Mutations in a minibinder against a GNAT family acetyltransferase

The target is an acetyltransferase (GNAT) family protein from Actinomycetes.

Target sequence: MLTLTRTDGYELCTDPDRIDVDRVHRWLSTEAYWARDRPYEVTARAIANSMVFGVYRPGDGIQVAFARVVTDRATVAWLSDVFVDPAERGRGLGGWLAATARDAVTELGVYRMLLATDDAHGVYAQVGFTSLAKPQNLMELMRPQPWVTPVTDKEPNRLRPLR

Starting binder sequence: NRDFSITITDEQYQQIIRVLREARAAGLSREQIRSRLMELAERSDGPEARQAARNYVALFDRADARRQ

All structures and binding effects described here are computed, and none has been measured.

The first step puts valine in place of the binder's Ile6, a strand residue that makes backbone hydrogen bonds with target Met1 and Thr3 and rests against target Leu2. This binder is predicted to engage the target far less tightly than the starting design, which remains the reference for comparison. No reliable bound arrangement emerges, so contacts cannot explain why one methyl group matters here.

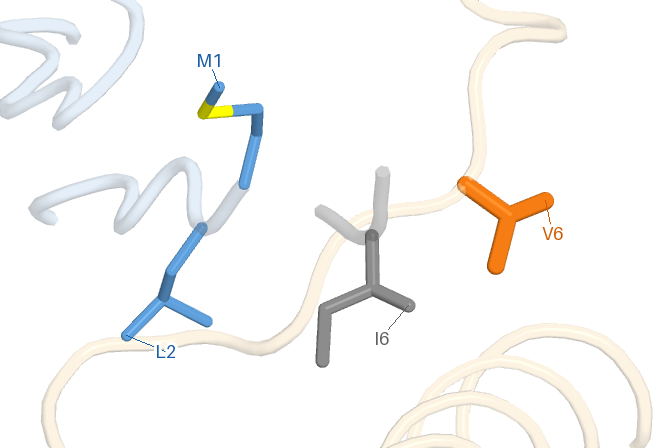
Valine in place of Ile6, overlaid on the earlier pose near target Met1 and Leu2, with the old side chain gray, the new one orange and target residues blue. In every panel, a dashed line is a polar contact in that particular model; the text follows the consensus of the predictions, so the two can differ.

Next comes glutamine in place of Asp10, a first-helix residue that bonds through its backbone to target Thr5 and both contacts and hydrogen-bonds to target Trp96. The mutation seems to help predicted binding, and the variant becomes the reference. Gln10 keeps these interactions, while binder Leu20 now meets target Glu107. A longer, neutral amide may sit more comfortably beside the tryptophan ring, though the contacts show no clear cause.

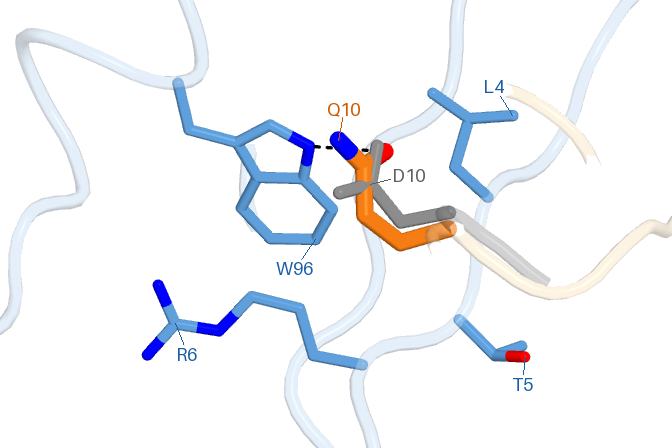
Glutamine in place of Asp10, with target Leu4, Thr5, Arg6 and Trp96.

The third step combines isoleucine in place of Phe4, valine in place of Arg21, lysine in place of Arg24 and alanine in place of Leu59. Phe4 bonds to the backbone of target Met1, which Leu59 grazes. Arg21 forms a salt bridge with target Asp103 but lies near the like-charged target Arg102, and Arg24 bridges to target Glu107. Introduced into the reference, the set produces no net change in computed binding and is not kept. Both bridges disappear, but Lys24 bonds to the backbone of target Thr106 and binder Tyr13 gains contacts with target Asp103 and Glu107, so losses and gains may cancel.

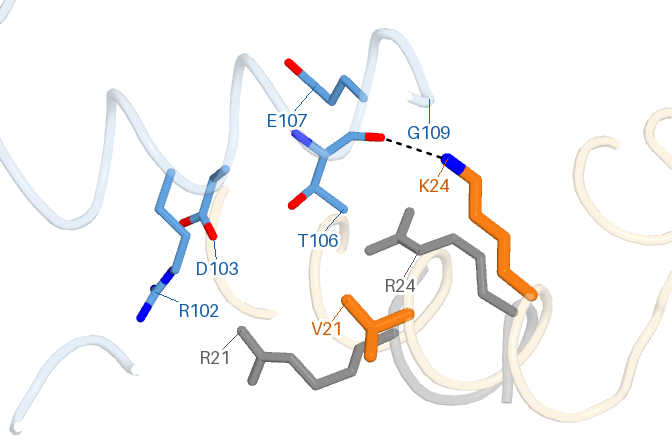
Lysine in place of Arg24 and valine in place of Arg21, with target Arg102, Asp103, Thr106 and Glu107.

The fourth step brings valine in place of Ile6, leucine in place of both Ile8 and Gln10, and arginine in place of Asn55. Ile6 and Ile8 pair with the target strand from Met1 to Thr5, Gln10 bonds to target Trp96, and Asn55 has no lasting contact. With these mutations, the binder is expected to hold the target less firmly, and the reference stands. Strand pairing survives, but Leu8 rather than Val6 now meets target Leu2, and Leu10 lies against target Arg6 and Trp96 without the hydrogen bond to the ring. That lost bond may contribute, although no mutation can be singled out.

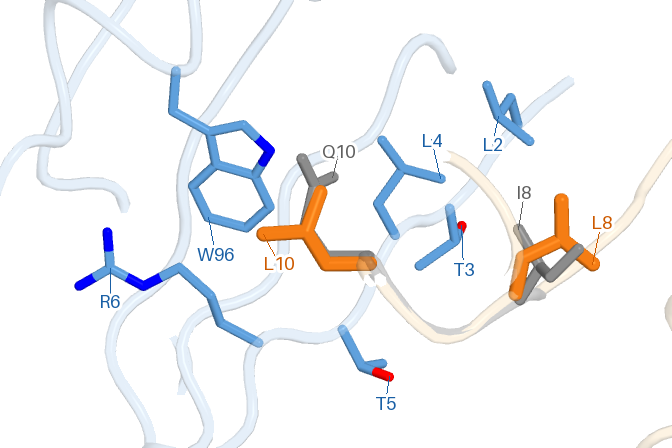
Leucine in place of Gln10 and Ile8, with target Leu2 through Arg6 and Trp96.

Valine in place of Ile6, the residue against target Leu2, is then tried alone in the Gln10 reference. Predicted affinity holds, and the reference is unchanged. Val6 preserves both the backbone bonds and the Leu2 contact. Given the first step, tolerance of valine appears to depend on the rest of the binder.

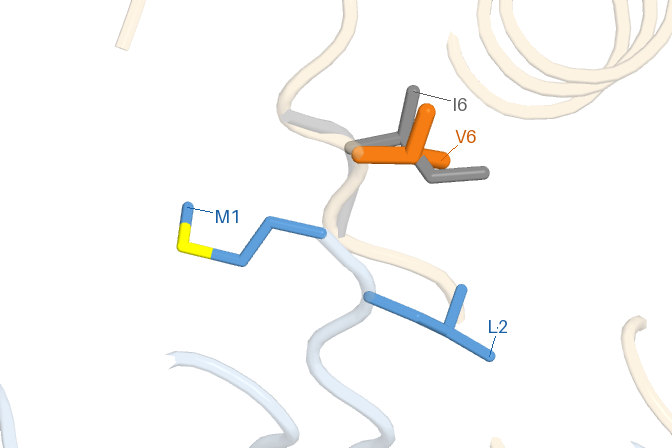
Valine in place of Ile6, with target Met1 and Leu2.

The sixth step puts valine in place of Tyr13, whose ring extends from the first helix onto target Leu2 and Leu4. This binder is modelled to engage the target far less tightly than the reference and is discarded. It has no dependable pose, perhaps because valine is too short to cover the two leucines.

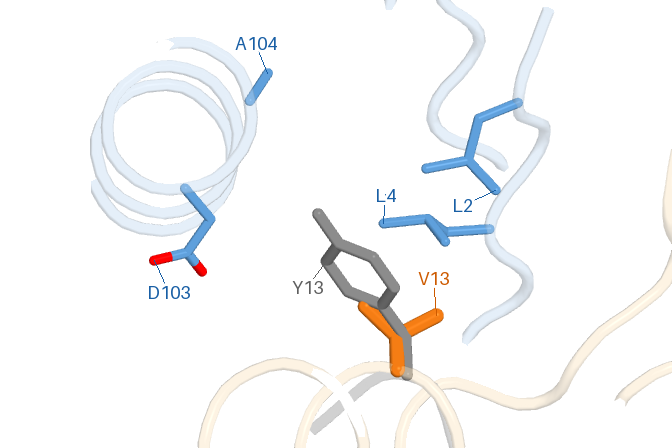
Valine in place of Tyr13, overlaid on the earlier pose near target Leu2, Leu4 and Asp103.

The seventh step introduces threonine in place of Phe4, histidine in place of Gln10, leucine in place of Tyr13 and methionine in place of Leu20. The original residues contact, respectively, target Met1, Thr5 and Trp96, Leu2 and Leu4, and Glu107. The combination seems to hurt predicted binding severely and is dropped. Again the binder cannot be placed with confidence. Removal of the tyrosine ring is a plausible cause, but the other mutations may share the blame.

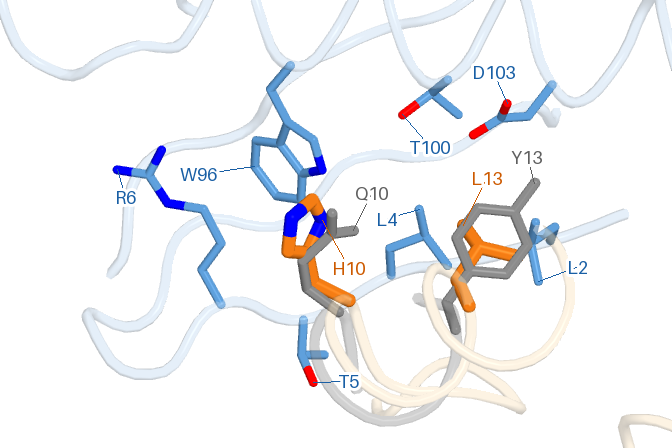
Histidine in place of Gln10 and leucine in place of Tyr13, overlaid on the earlier pose near target Leu2, Leu4, Trp96 and Asp103.

The eighth step places valine at both Phe4 and Ile6, which pair with the target strand, along with glutamine in place of Ala63 and glutamate in place of Arg66, third-helix residues without lasting contacts. Together they produce a gain in computed binding, and all four enter the reference. The valines maintain the pairing, Gln63 brushes target Glu107 and Leu108, and Glu66 forms a salt bridge with target Arg73. The third helix may thus add grip, though no single mutation can be credited.

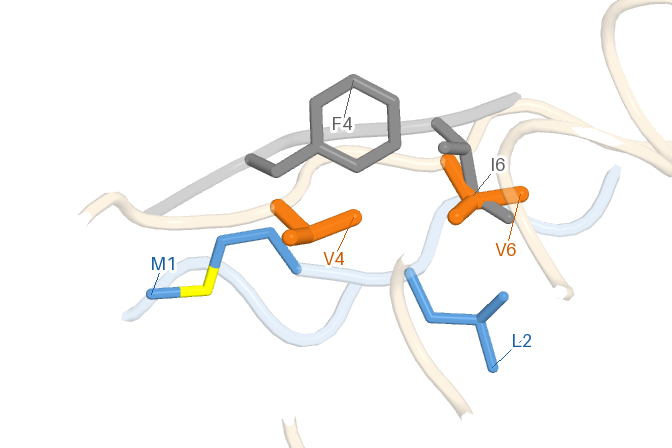
Valine in place of Ile6 and Phe4, with target Met1 and Leu2.

The ninth step tries alanine in place of Val6, histidine in place of both Glu11 and Arg21, and glycine in place of Tyr56. Val6 rests on target Leu2, Glu11 skims target Thr5 and Thr7, Arg21 is near target Arg102, and Tyr56 grazes target Glu107. The resulting binder is predicted to hold the target much less firmly and is set aside. Ala6 keeps its backbone bonds but loses Leu2, which binder Ile8 now touches, and the other three positions lose contact. Poorer packing or a third helix loosened by glycine could be responsible.

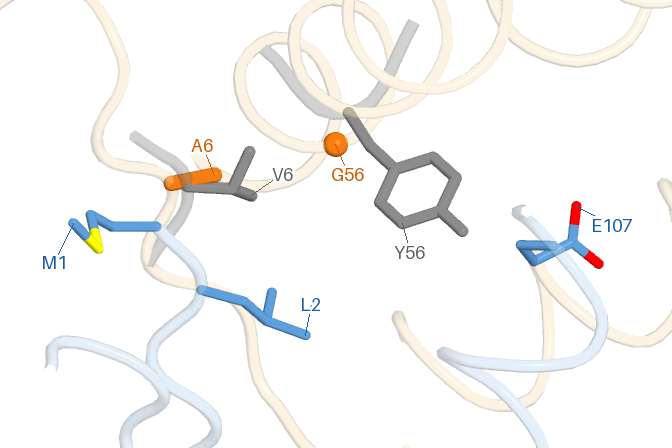
Alanine in place of Val6 and glycine in place of Tyr56, with target Met1, Leu2 and Glu107.

The tenth step puts methionine in place of Glu66, the partner of target Arg73. Expected affinity stays about level, and Glu66 is retained. Met66 makes no lasting contact, which suggests that the salt bridge contributes little by itself.

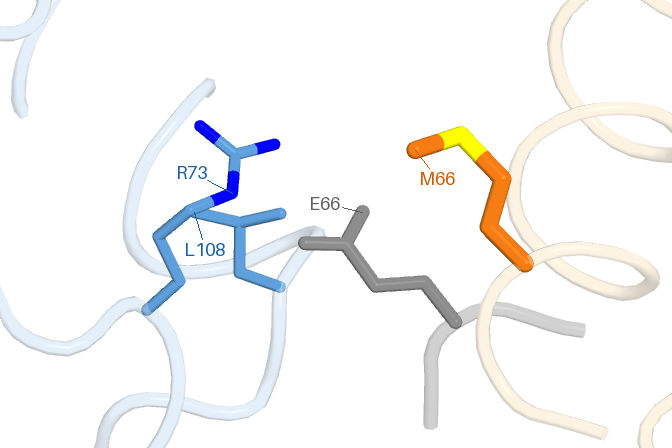
Methionine in place of Glu66, with target Arg73 and Leu108.

Lysine in place of Gln63 follows, at a position in light contact with target Glu107 and Leu108. This binder is computed to engage the target less tightly than the reference, so glutamine stays. Lys63 bridges to target Glu107, but binder Arg24 loses its own bridge to that residue, and binder Glu66 loses target Arg73. The new charge may displace existing interactions rather than add to them.

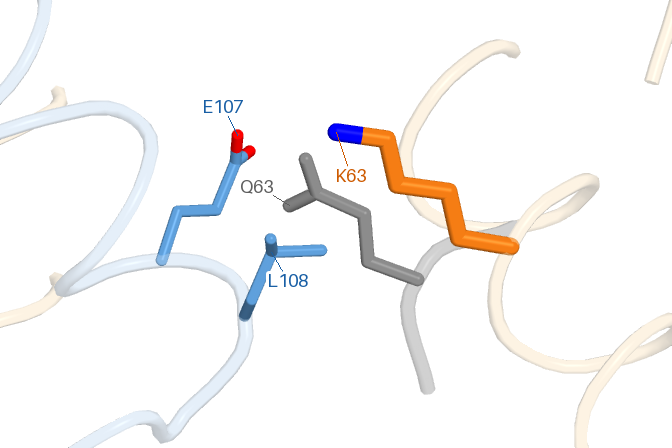
Lysine in place of Gln63, with target Glu107 and Leu108.

The twelfth step puts leucine in place of Phe60, a third-helix residue that only skims target Glu107. The mutation seems to hurt modelled binding greatly and is not adopted. Leu60 keeps the faint contact, while binder Ile8 gains target Leu2 and Leu4 and the Glu66 bridge vanishes. These shifts hardly explain so large a loss; the ring may support the binder's own fold.

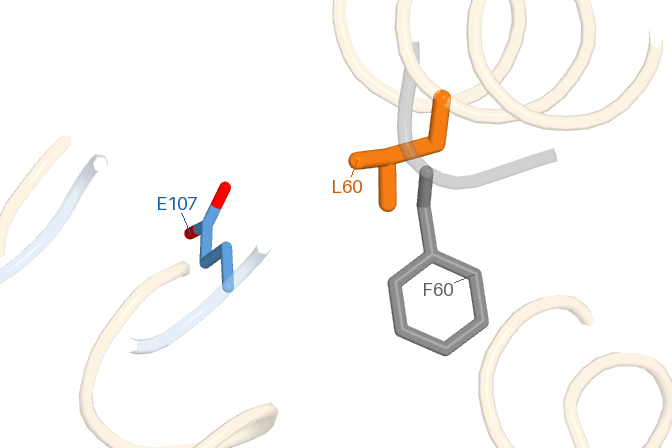
Leucine in place of Phe60, with target Glu107.

The thirteenth step combines phenylalanine in place of Ile8, arginine in place of Gln63, aspartate in place of Glu66 and lysine in place of Arg67. Ile8 pairs with target Thr3 and Thr5, Gln63 brushes target Glu107 and Leu108, Glu66 bridges to target Arg73, and Arg67 lies against target Leu108. The set produces a large loss in predicted binding, leaving the reference intact. Phe8 reaches target Leu2 and Leu4, but Asp66 and Lys67 disengage. Arg63 takes target Glu107 from binder Arg24, as lysine did, so competition may again be part of the cost.

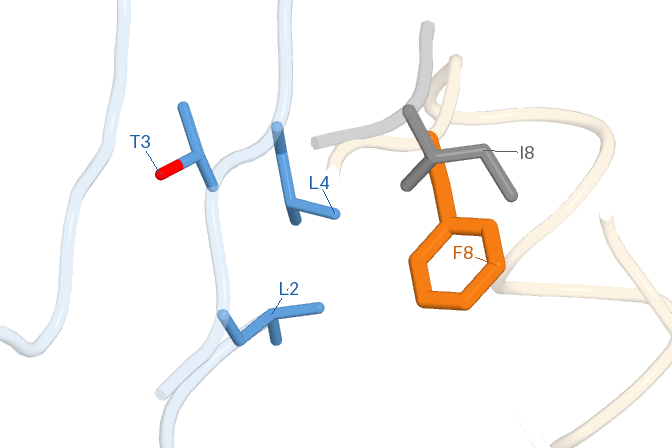
Phenylalanine in place of Ile8, with target Leu2, Thr3 and Leu4.

Aspartate in place of Ser29 alters a binder loop residue with no lasting target contact. The binder is expected to hold the target about as firmly, and serine is retained. Asp29 also stays clear of the target, which probably explains the indifference.

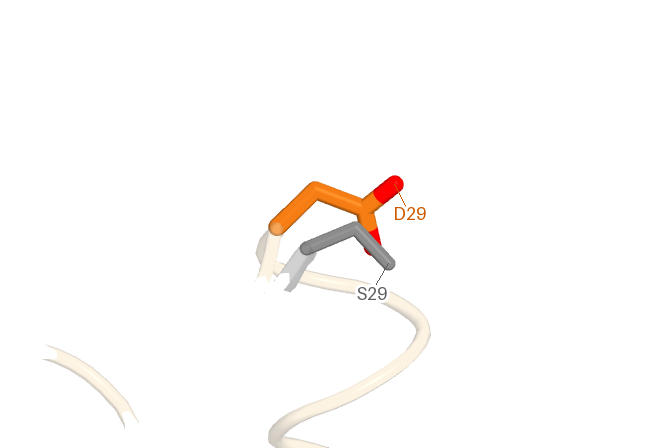
Aspartate in place of Ser29, with no target residue close enough to be drawn.

The fifteenth step puts arginine in place of Ile17, a first-helix residue lying against target Asp103. Predicted affinity rises, and this variant becomes the reference. Arg17 lies along target Asp103 and Glu107 and forms salt bridges with both. Binder Tyr13 gains a hydrogen bond to Asp103, while binder Leu20 leaves Glu107. A long, positive side chain appears to suit two acids one helical turn apart.

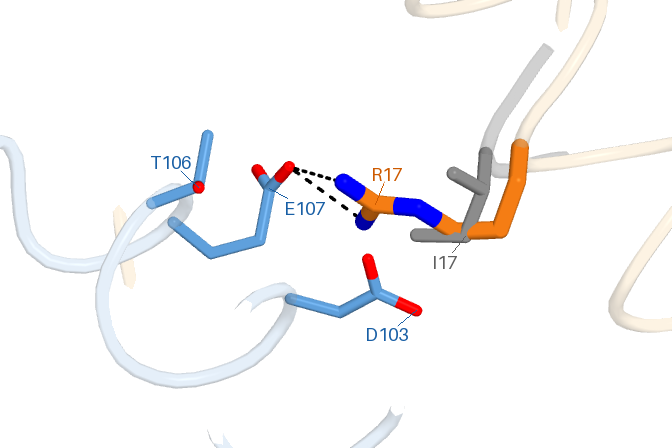
Arginine in place of Ile17, with target Asp103, Thr106 and Glu107.

The sixteenth step puts alanine in place of Arg17, the partner of those two acids. This binder is predicted to engage the target far less tightly than the reference, so arginine stays. Ala17 still touches target Asp103, but both bridges go, as do the Tyr13 hydrogen bond and the Arg24 bridge. Binder Arg21 pairs with Asp103 instead, at the price of approaching target Arg102. Arg17 therefore seems to organize the surrounding polar contacts.

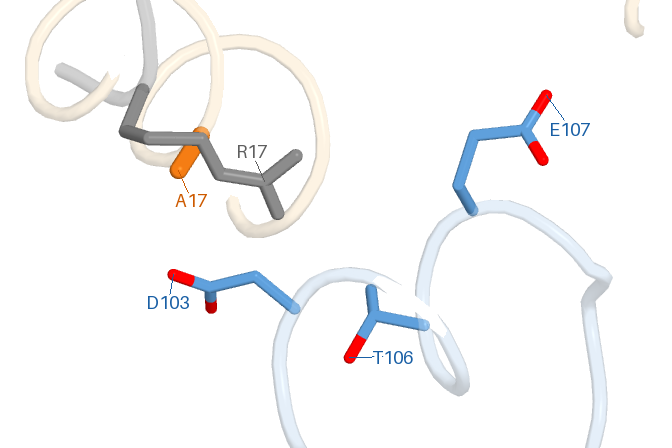
Alanine in place of Arg17, with target Asp103, Thr106 and Glu107.

The best design overall comes from the fifteenth step and carries Val4, Val6, Gln10, Arg17, Gln63 and Glu66 as its changes from the start. It is predicted to bind far better than the starting design, with a confidently modelled interface.

Final binder sequence: NRDVSVTITQEQYQQIRRVLREARAAGLSREQIRSRLMELAERSDGPEARQAARNYVALFDRQDAERQ

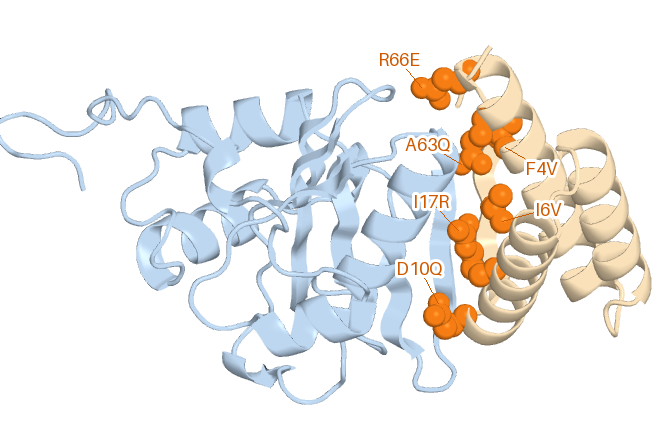
The final complex, with the target pale blue, the binder pale orange and side chains that differ from the start as orange spheres.

The predictions favor a binder whose strand, at positions 4, 6 and 8, pairs with target Met1, Thr3 and Thr5, with a branched hydrophobic side chain at position 6 against target Leu2. Along the first helix, they favor glutamine at 10 beside target Trp96, tyrosine at 13 over target Leu2 and Leu4, and arginine at 17 spanning target Asp103 and Glu107, supported by Arg24. On the third helix they favor keeping Phe60, a neutral Gln63, and Arg67 against target Leu108, whereas positions 29 and 66 appear more forgiving. They disfavor small side chains at 13 or 17, leucine at 60, and a positive charge at 63 that seems to compete for target Glu107.